Client: My target is ribosome-binding factor A from Synergistota, and my binder is an antibody Fv, numbered sequentially along each chain.

Target: MATYRIDRINKEFLRLISEMLQTRIKRAEAAEAVLTRVSVSRDLSYAKVFYTLIDQDGREKVQAVLDSAAGPLRSMLGKEMHLRTIPELHFCYDDSENKARAMDELLDRVAELDARQKAERDARQ

Starting design: VH: EVQLVESGGGLVQPGGSLRLSCATSGYTFSTYIFHWVRQAPGKGLEWVASILAINGYANYNQRFKGRFTISLDKSKRTAYLQMNSLRAEDTAVYYCASDNYDDDFYWGQGTLVTVSS VL: DIQMTQSPSSLSASVGDRVTITCRASQSLSFAGRNELHWYQQKPGKAPKVLISYASRLQSGVPSRFSGSGSGTDFTLTISSLQPEDFATYYCQHDFLLPLTFGQGTKVEIK

Here is the predicted structure of the unmutated complex.
Amino acid sequence: MATYRIDRINKEFLRLISEMLQTRIKRAEAAEAVLTRVSVSRDLSYAKVFYTLIDQDGREKVQAVLDSAAGPLRSMLGKEMHLRTIPELHFCYDDSENKARAMDELLDRVAELDARQKAERDARQ
Amino acid sequence: EVQLVESGGGLVQPGGSLRLSCATSGYTFSTYIFHWVRQAPGKGLEWVASILAINGYANYNQRFKGRFTISLDKSKRTAYLQMNSLRAEDTAVYYCASDNYDDDFYWGQGTLVTVSS
Amino acid sequence: DIQMTQSPSSLSASVGDRVTITCRASQSLSFAGRNELHWYQQKPGKAPKVLISYASRLQSGVPSRFSGSGSGTDFTLTISSLQPEDFATYYCQHDFLLPLTFGQGTKVEIK
């Protein structure tokens, strides 16, 4: 019961916060973060919002922008969701072993994109 | 150099529709945010809508409740404001503005929309 | 949404006077070490013109008698020695978040 409700809140937060970062924050660093999951506490006092980066450079800048956006994002969530209490948002960089695997997968995607972009440039001659 | 040129303003009857255009030049269209801001006679500036060229996501002032739609035509390098079900209170000068996130805003000259019988 | 409150709504002053206009935001505009607050001047029949960006950065071509200060939620635009051409309405505006909001404006009239 409570686990099911928390799982639904986690999914909605992930969806809404991801959308808000792409559409409502006028800083390029907000678009660089890729949200992976949200973990809301059972009493709804806080939410951990986990993210990764494609490029490790600028992690501190991205973290600073996300931290600065936490208050505004919480306010926007209050308007979108019918919760009695809206959690405080805490952005957490994923620095575990999963980070190494995610980087390997991202490097593969970047190589694919670079090859595609090169082909497109060559075709425009 | 960046230029924004609005057009499409004019006199329209209540309940009518009008489409404003904002032609742009002098920058890479796909990296910009475009805004419509209006100003009723003797009143302050009021944000109407914004659209992010990179992903097409639009944001609206809730005051207009689905009557207005912002859009882009990347091939024409033009932003639009479609205004439907116009009311007398929509009479204003409508400004187009744009920015590249960390740059200052660029403003058009404005186009007057008058809604009266 | 971030609410912007300007004070005063209007004022009258003499040429040479020092004029101050304040702007208060409903939440901090300091984002990643930068204040995302801008000041505009608007003369009748004209589009708004940026005077000050990021709370304190004077725009090119703007006279040095204009200055901005403040951080977080409280900001001030100062005209050190008012000139006849400064008769206008002044707006503050934030731009970190969408929707954008403007202060309600301060009309400056020359006595």

How does it sit?

Consultant: Every structure and outcome here is computed, not measured. The Fv surrounds the target's I25–K26–R27 loop and touches the neighboring helices. Heavy D99 and light D95 form salt bridges with target K26, heavy CDR-H2 meets target Q22 through R24, and the light chain reaches target S68 and P72.

Client: The first trial combines heavy I33S, light S30T and light F96D. I33 rests against target K26, S30 has no steady contact, and F96 touches target I25 and R27, with a backbone hydrogen bond to K26. Upgrade or downgrade?

Consultant: A large predicted downgrade, with no reliable pose. Losing two hydrophobic contacts on the loop may be responsible, though no mutation is isolated.

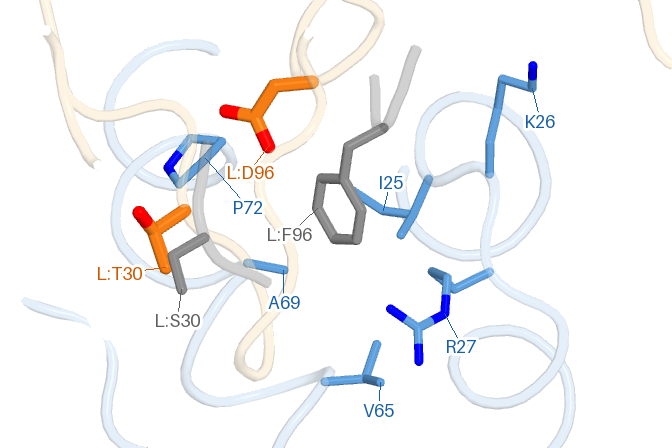
Light F96D and S30T overlaid on the earlier pose near target I25, K26 and R27, with old side chains gray, new ones orange and target residues blue. Here and below, any dashes link polar atoms that lie close in one sampled model; the description keeps to bonds found in a majority of the models.

Client: Heavy Y101 lies against target K26, and light L98 hydrogen-bonds through its backbone to target R24. Can heavy Y101S with light L98T out-bind the starting design?

Consultant: No, it is predicted to fall far short, without a convincing placement. Both side chains shrink, possibly leaving the loop poorly supported.

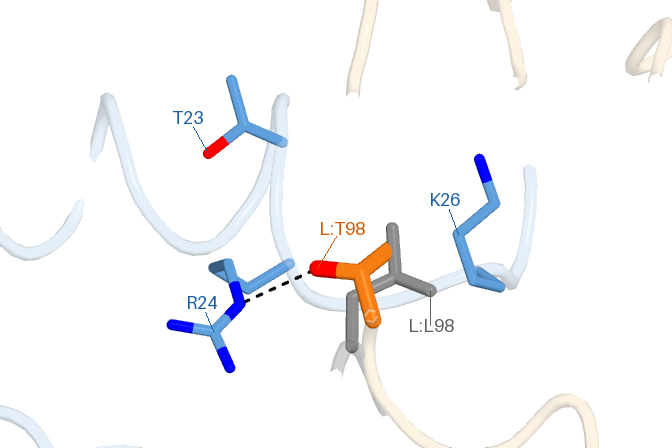
Light L98T beside target T23, R24 and K26.

Client: Light R34 sits near target R27, another positive charge. Could light R34K weaken the interaction?

Consultant: Yes, it likely weakens it greatly, and the pose becomes uncertain. The charge is unchanged, so arginine's reach or flat tip may matter, but the contacts don't explain it.

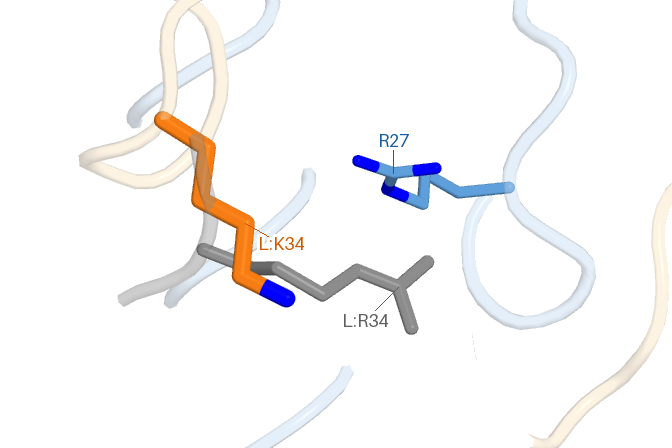
Light R34K beside target R27.

Client: Heavy H35 has no steady contact, while heavy N55 hydrogen-bonds to the backbone of target Q22. Is H35Y with N55L an upgrade?

Consultant: No, a large downgrade in the prediction, with no settled pose. Leucine's side chain cannot make that bond, and tyrosine may crowd its neighbors; either could contribute.

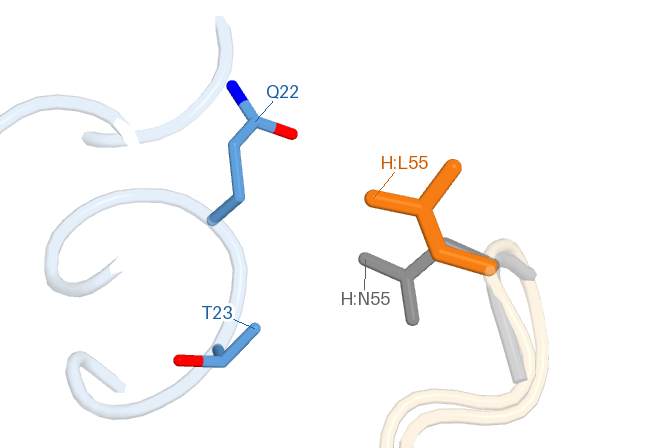
Heavy N55L overlaid on the earlier pose near target Q22 and T23.

Client: Light Q27 only grazes target P72. Is light Q27L an upgrade or a downgrade?

Consultant: A predicted downgrade, again without a dependable pose. So faint a contact offers little explanation.

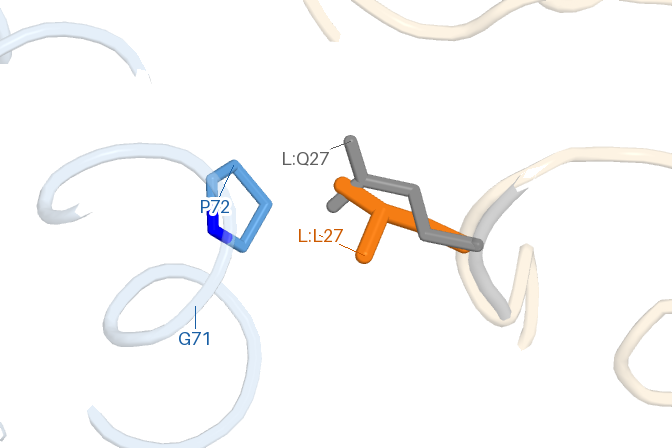
Light Q27L overlaid on the earlier pose near target G71 and P72.

Client: Take heavy L52F, heavy Y101R and light P99L. L52 brushes target Q22 and T23, Y101 rests on K26, and P99 skims R24. Can this variant out-bind the start?

Consultant: Yes, it is predicted to, and becomes the best design so far. F52 packs against target T23, R101 against K26, and L99 against R24. Light A32, Y54 and L97 gain hydrogen bonds to target R27, K26 and R24 respectively, while heavy I33, heavy N55 and light F96 lose contacts. Closer packing may help, but the three mutations share the credit.

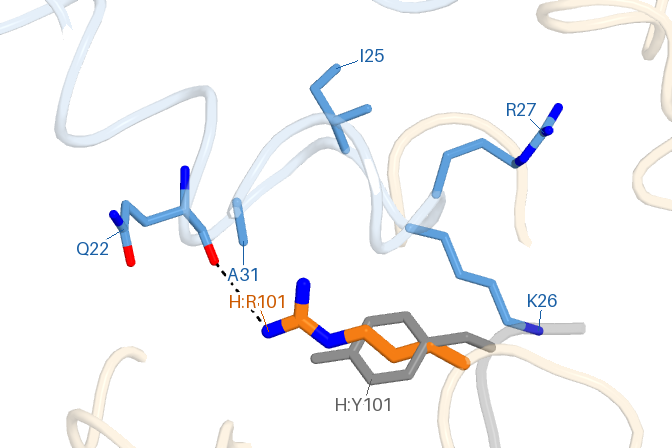
Heavy Y101R among target Q22, I25, K26, R27 and A31.

Client: On that design, could heavy R101Q, replacing the arginine against target K26, weaken the interaction?

Consultant: Yes, it likely does. Q101 touches target K26 and R27 and hydrogen-bonds to the A28 backbone, yet heavy F52 leaves T23, and light A32 and Y54 lose their new bonds. Arginine's length or charge may sustain the wider arrangement.

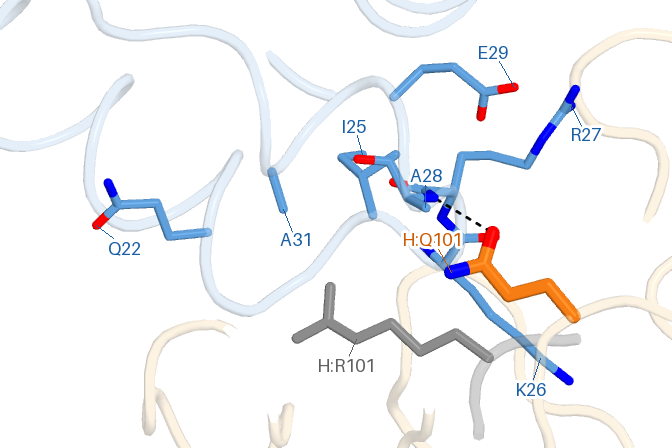
Heavy R101Q near target K26, R27 and A28.

Client: Light L97 touches target P72 and bonds through its backbone to R24. Is light L97W together with heavy R101Q an upgrade?

Consultant: No, a large predicted downgrade, with no credible placement. It fares worse than R101Q alone, suggesting that tryptophan's bulk adds a problem.

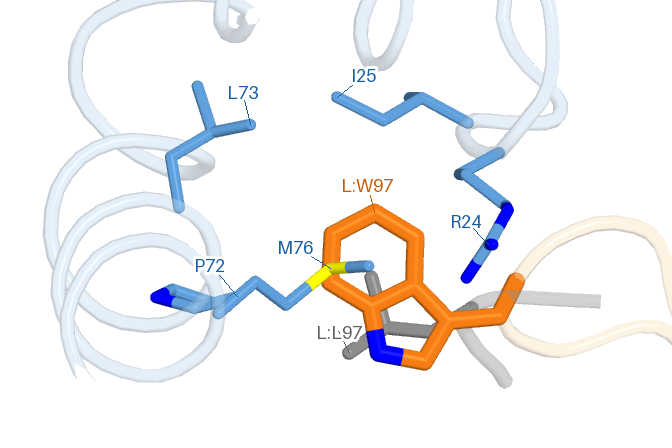
Light L97W near target R24, I25, P72, L73 and M76.

Client: Heavy I54 has no steady contact, and heavy Y57 leans on target T23. Is I54R with Y57K an upgrade or a downgrade?

Consultant: A predicted upgrade, so both carry forward. K57 still packs on target T23, R54 grazes A31, and light F31 gains P72. Positive charges may suit the target's nearby E19 and E32, though neither mutation forms a salt bridge here.

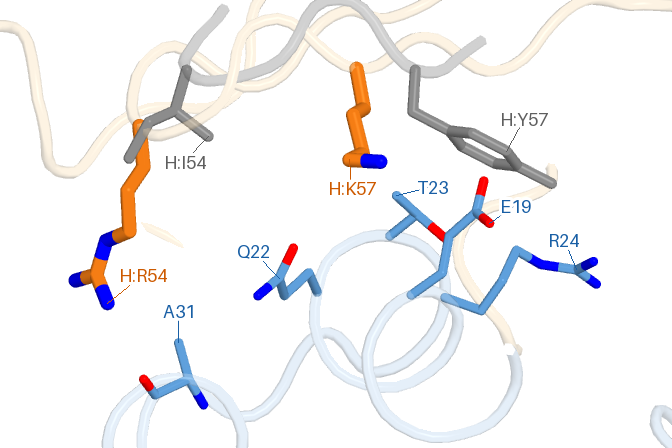
Heavy Y57K and I54R near target E19, T23 and A31.

Client: Can light L97W alone, replacing the leucine by target R24 and P72, out-bind the best design so far?

Consultant: No, it falls short in the prediction. W97 touches target R24, I25, P72, L73 and M76, but the backbone bond to R24 disappears and light F31 loses target S68. The large ring may unsettle the fit despite touching more.

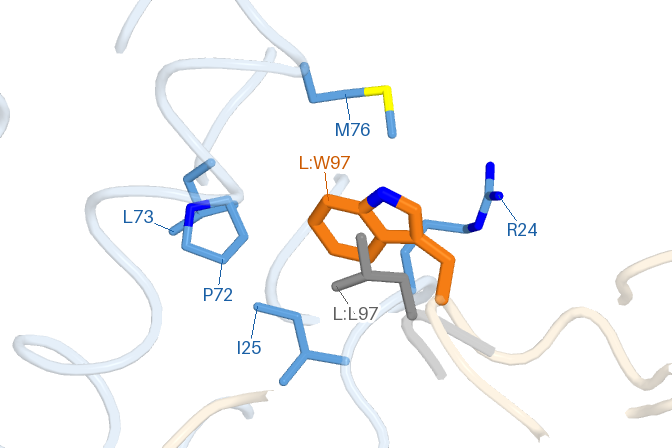
Light L97W beside target R24, I25, P72, L73 and M76.

Client: Light Y54 hydrogen-bonds to target K26, light D95 salt-bridges it, and light L98 lies against R24 and K26. Could Y54R, D95H and L98E together weaken the interaction?

Consultant: Yes, they likely weaken it severely, leaving no trustworthy pose. All three alter the surroundings of target K26, plausibly harmfully, since an acidic partner goes and a positive charge arrives.

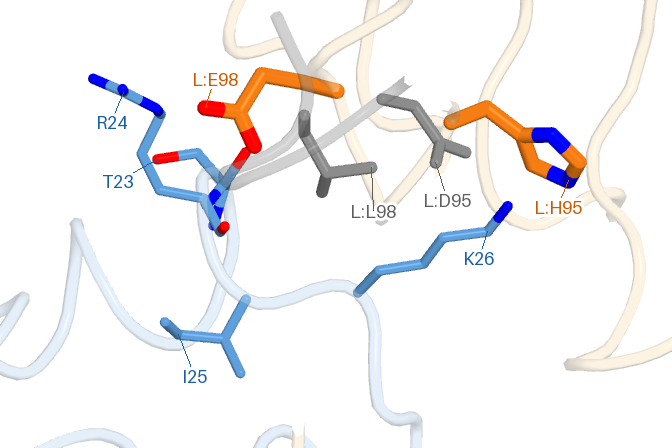
Light L98E and D95H overlaid on the earlier pose near target R24, I25 and K26.

Client: Heavy F52 sits against target T23. Is heavy F52T an upgrade?

Consultant: Yes, a predicted upgrade, and it becomes the best design so far. T52 makes no steady contact, and light F31 loses target P72. However, heavy K57 now salt-bridges target E19 and packs on Q22, while light L98 gains I25. The smaller side chain may give its neighbors room to settle.

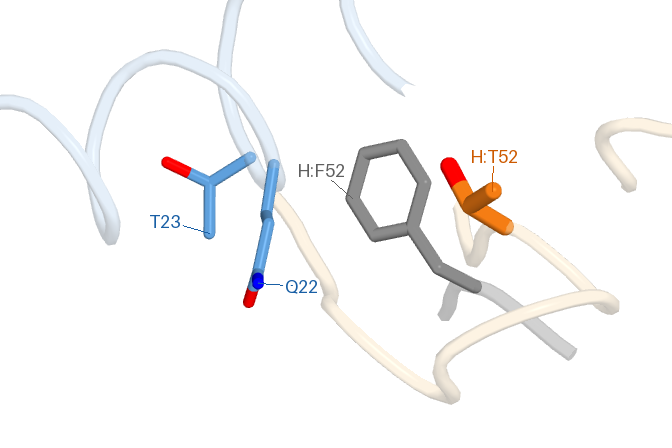
Heavy F52T near target Q22 and T23.

Client: Light F31 covers target I25, R27, S68 and A69, light R34 lies along R27, and light L98 spans R24 through K26. Is the trial with F31L, R34F and L98F an upgrade or a downgrade?

Consultant: A large predicted downgrade, with no clear pose. All three replacements are hydrophobic, so shape may matter more here than greasiness, though their effects can't be separated.

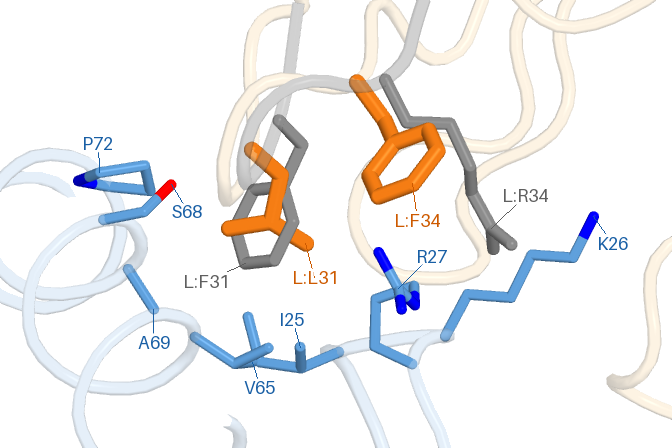
Light F31L and R34F near target I25, R27, S68 and A69.

Client: Heavy R54 skims target A31 and E32, light A32 bonds through its backbone to target R27, and light L98 still spans R24 through K26. Can heavy R54I with light A32Q and L98E out-bind the best design so far?

Consultant: No, it is expected to fall far short, and its placement is unreliable. Glutamate may replace leucine's packing poorly even beside basic residues, but it is never tried alone.

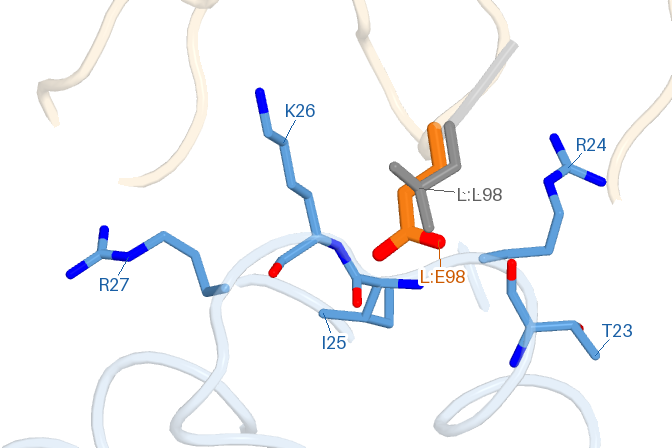
Light L98E overlaid on the earlier pose near target R24, I25 and K26.

Client: Heavy N59 hydrogen-bonds to the backbone of target T23, and light R34 lies along target R27. Could heavy N59R with light R34K weaken the interaction?

Consultant: Yes, it likely does. R59 keeps the bond and packs on target T23 and R24, but K34 has no steady contact and heavy R101 loses target K26. Given its earlier result alone, R34K is a reasonable suspect.

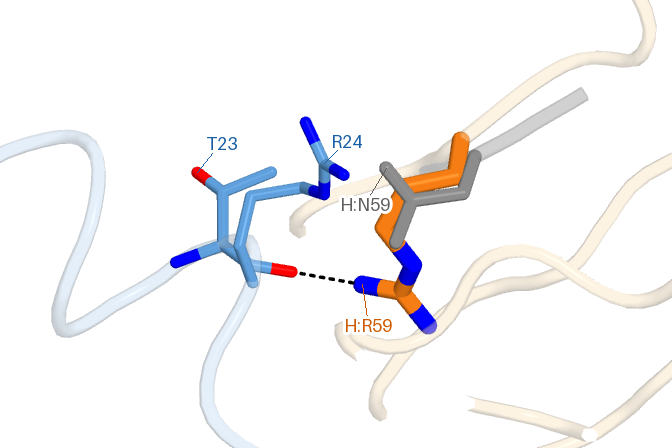
Heavy N59R beside target T23 and R24.

Client: Which design is best overall?

Consultant: The one from the F52T trial, carrying heavy L52T, I54R, Y57K and Y101R and light P99L relative to the start. It is predicted to bind far better, with a confidently modelled interface.

Final design: VH: EVQLVESGGGLVQPGGSLRLSCATSGYTFSTYIFHWVRQAPGKGLEWVASITARNGKANYNQRFKGRFTISLDKSKRTAYLQMNSLRAEDTAVYYCASDNRDDDFYWGQGTLVTVSS VL: DIQMTQSPSSLSASVGDRVTITCRASQSLSFAGRNELHWYQQKPGKAPKVLISYASRLQSGVPSRFSGSGSGTDFTLTISSLQPEDFATYYCQHDFLLLLTFGQGTKVEIK

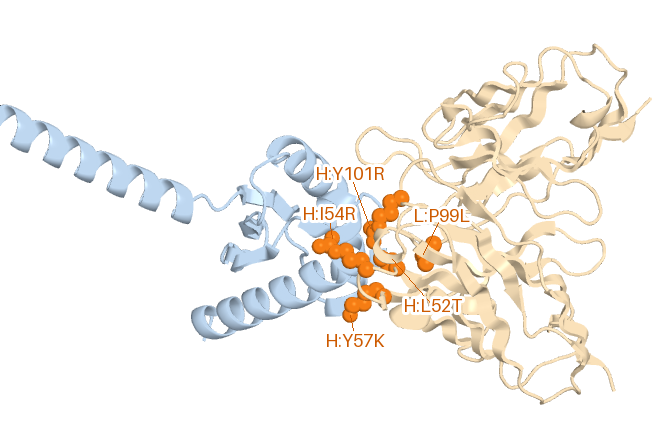
The final complex, target pale blue and binder pale orange, with side chains that differ from the start as orange spheres.

Client: So what does this target want?

Consultant: The predictions favor enclosing its R24–R27 stretch. Target K26 takes acidic partners at heavy D99 and light D95, a hydrogen bond from light Y54, and a long arginine at heavy 101. Leucines at light 97 to 99, aromatic light F31 and light R34 line the loop and nearby helices, with light A32 bonding to target R27.

Along target E19 to T23, they favor lysine at heavy 57, a small residue at heavy 52, and asparagines at heavy 55 and 59 for backbone bonds. They disfavor tryptophan at light 97, lysine at light 34, leucine at light 27 and glutamine at heavy 101. Replacing light L98 also fares badly, though always alongside other mutations. Extra contacts at one position can still come with weaker predicted binding overall.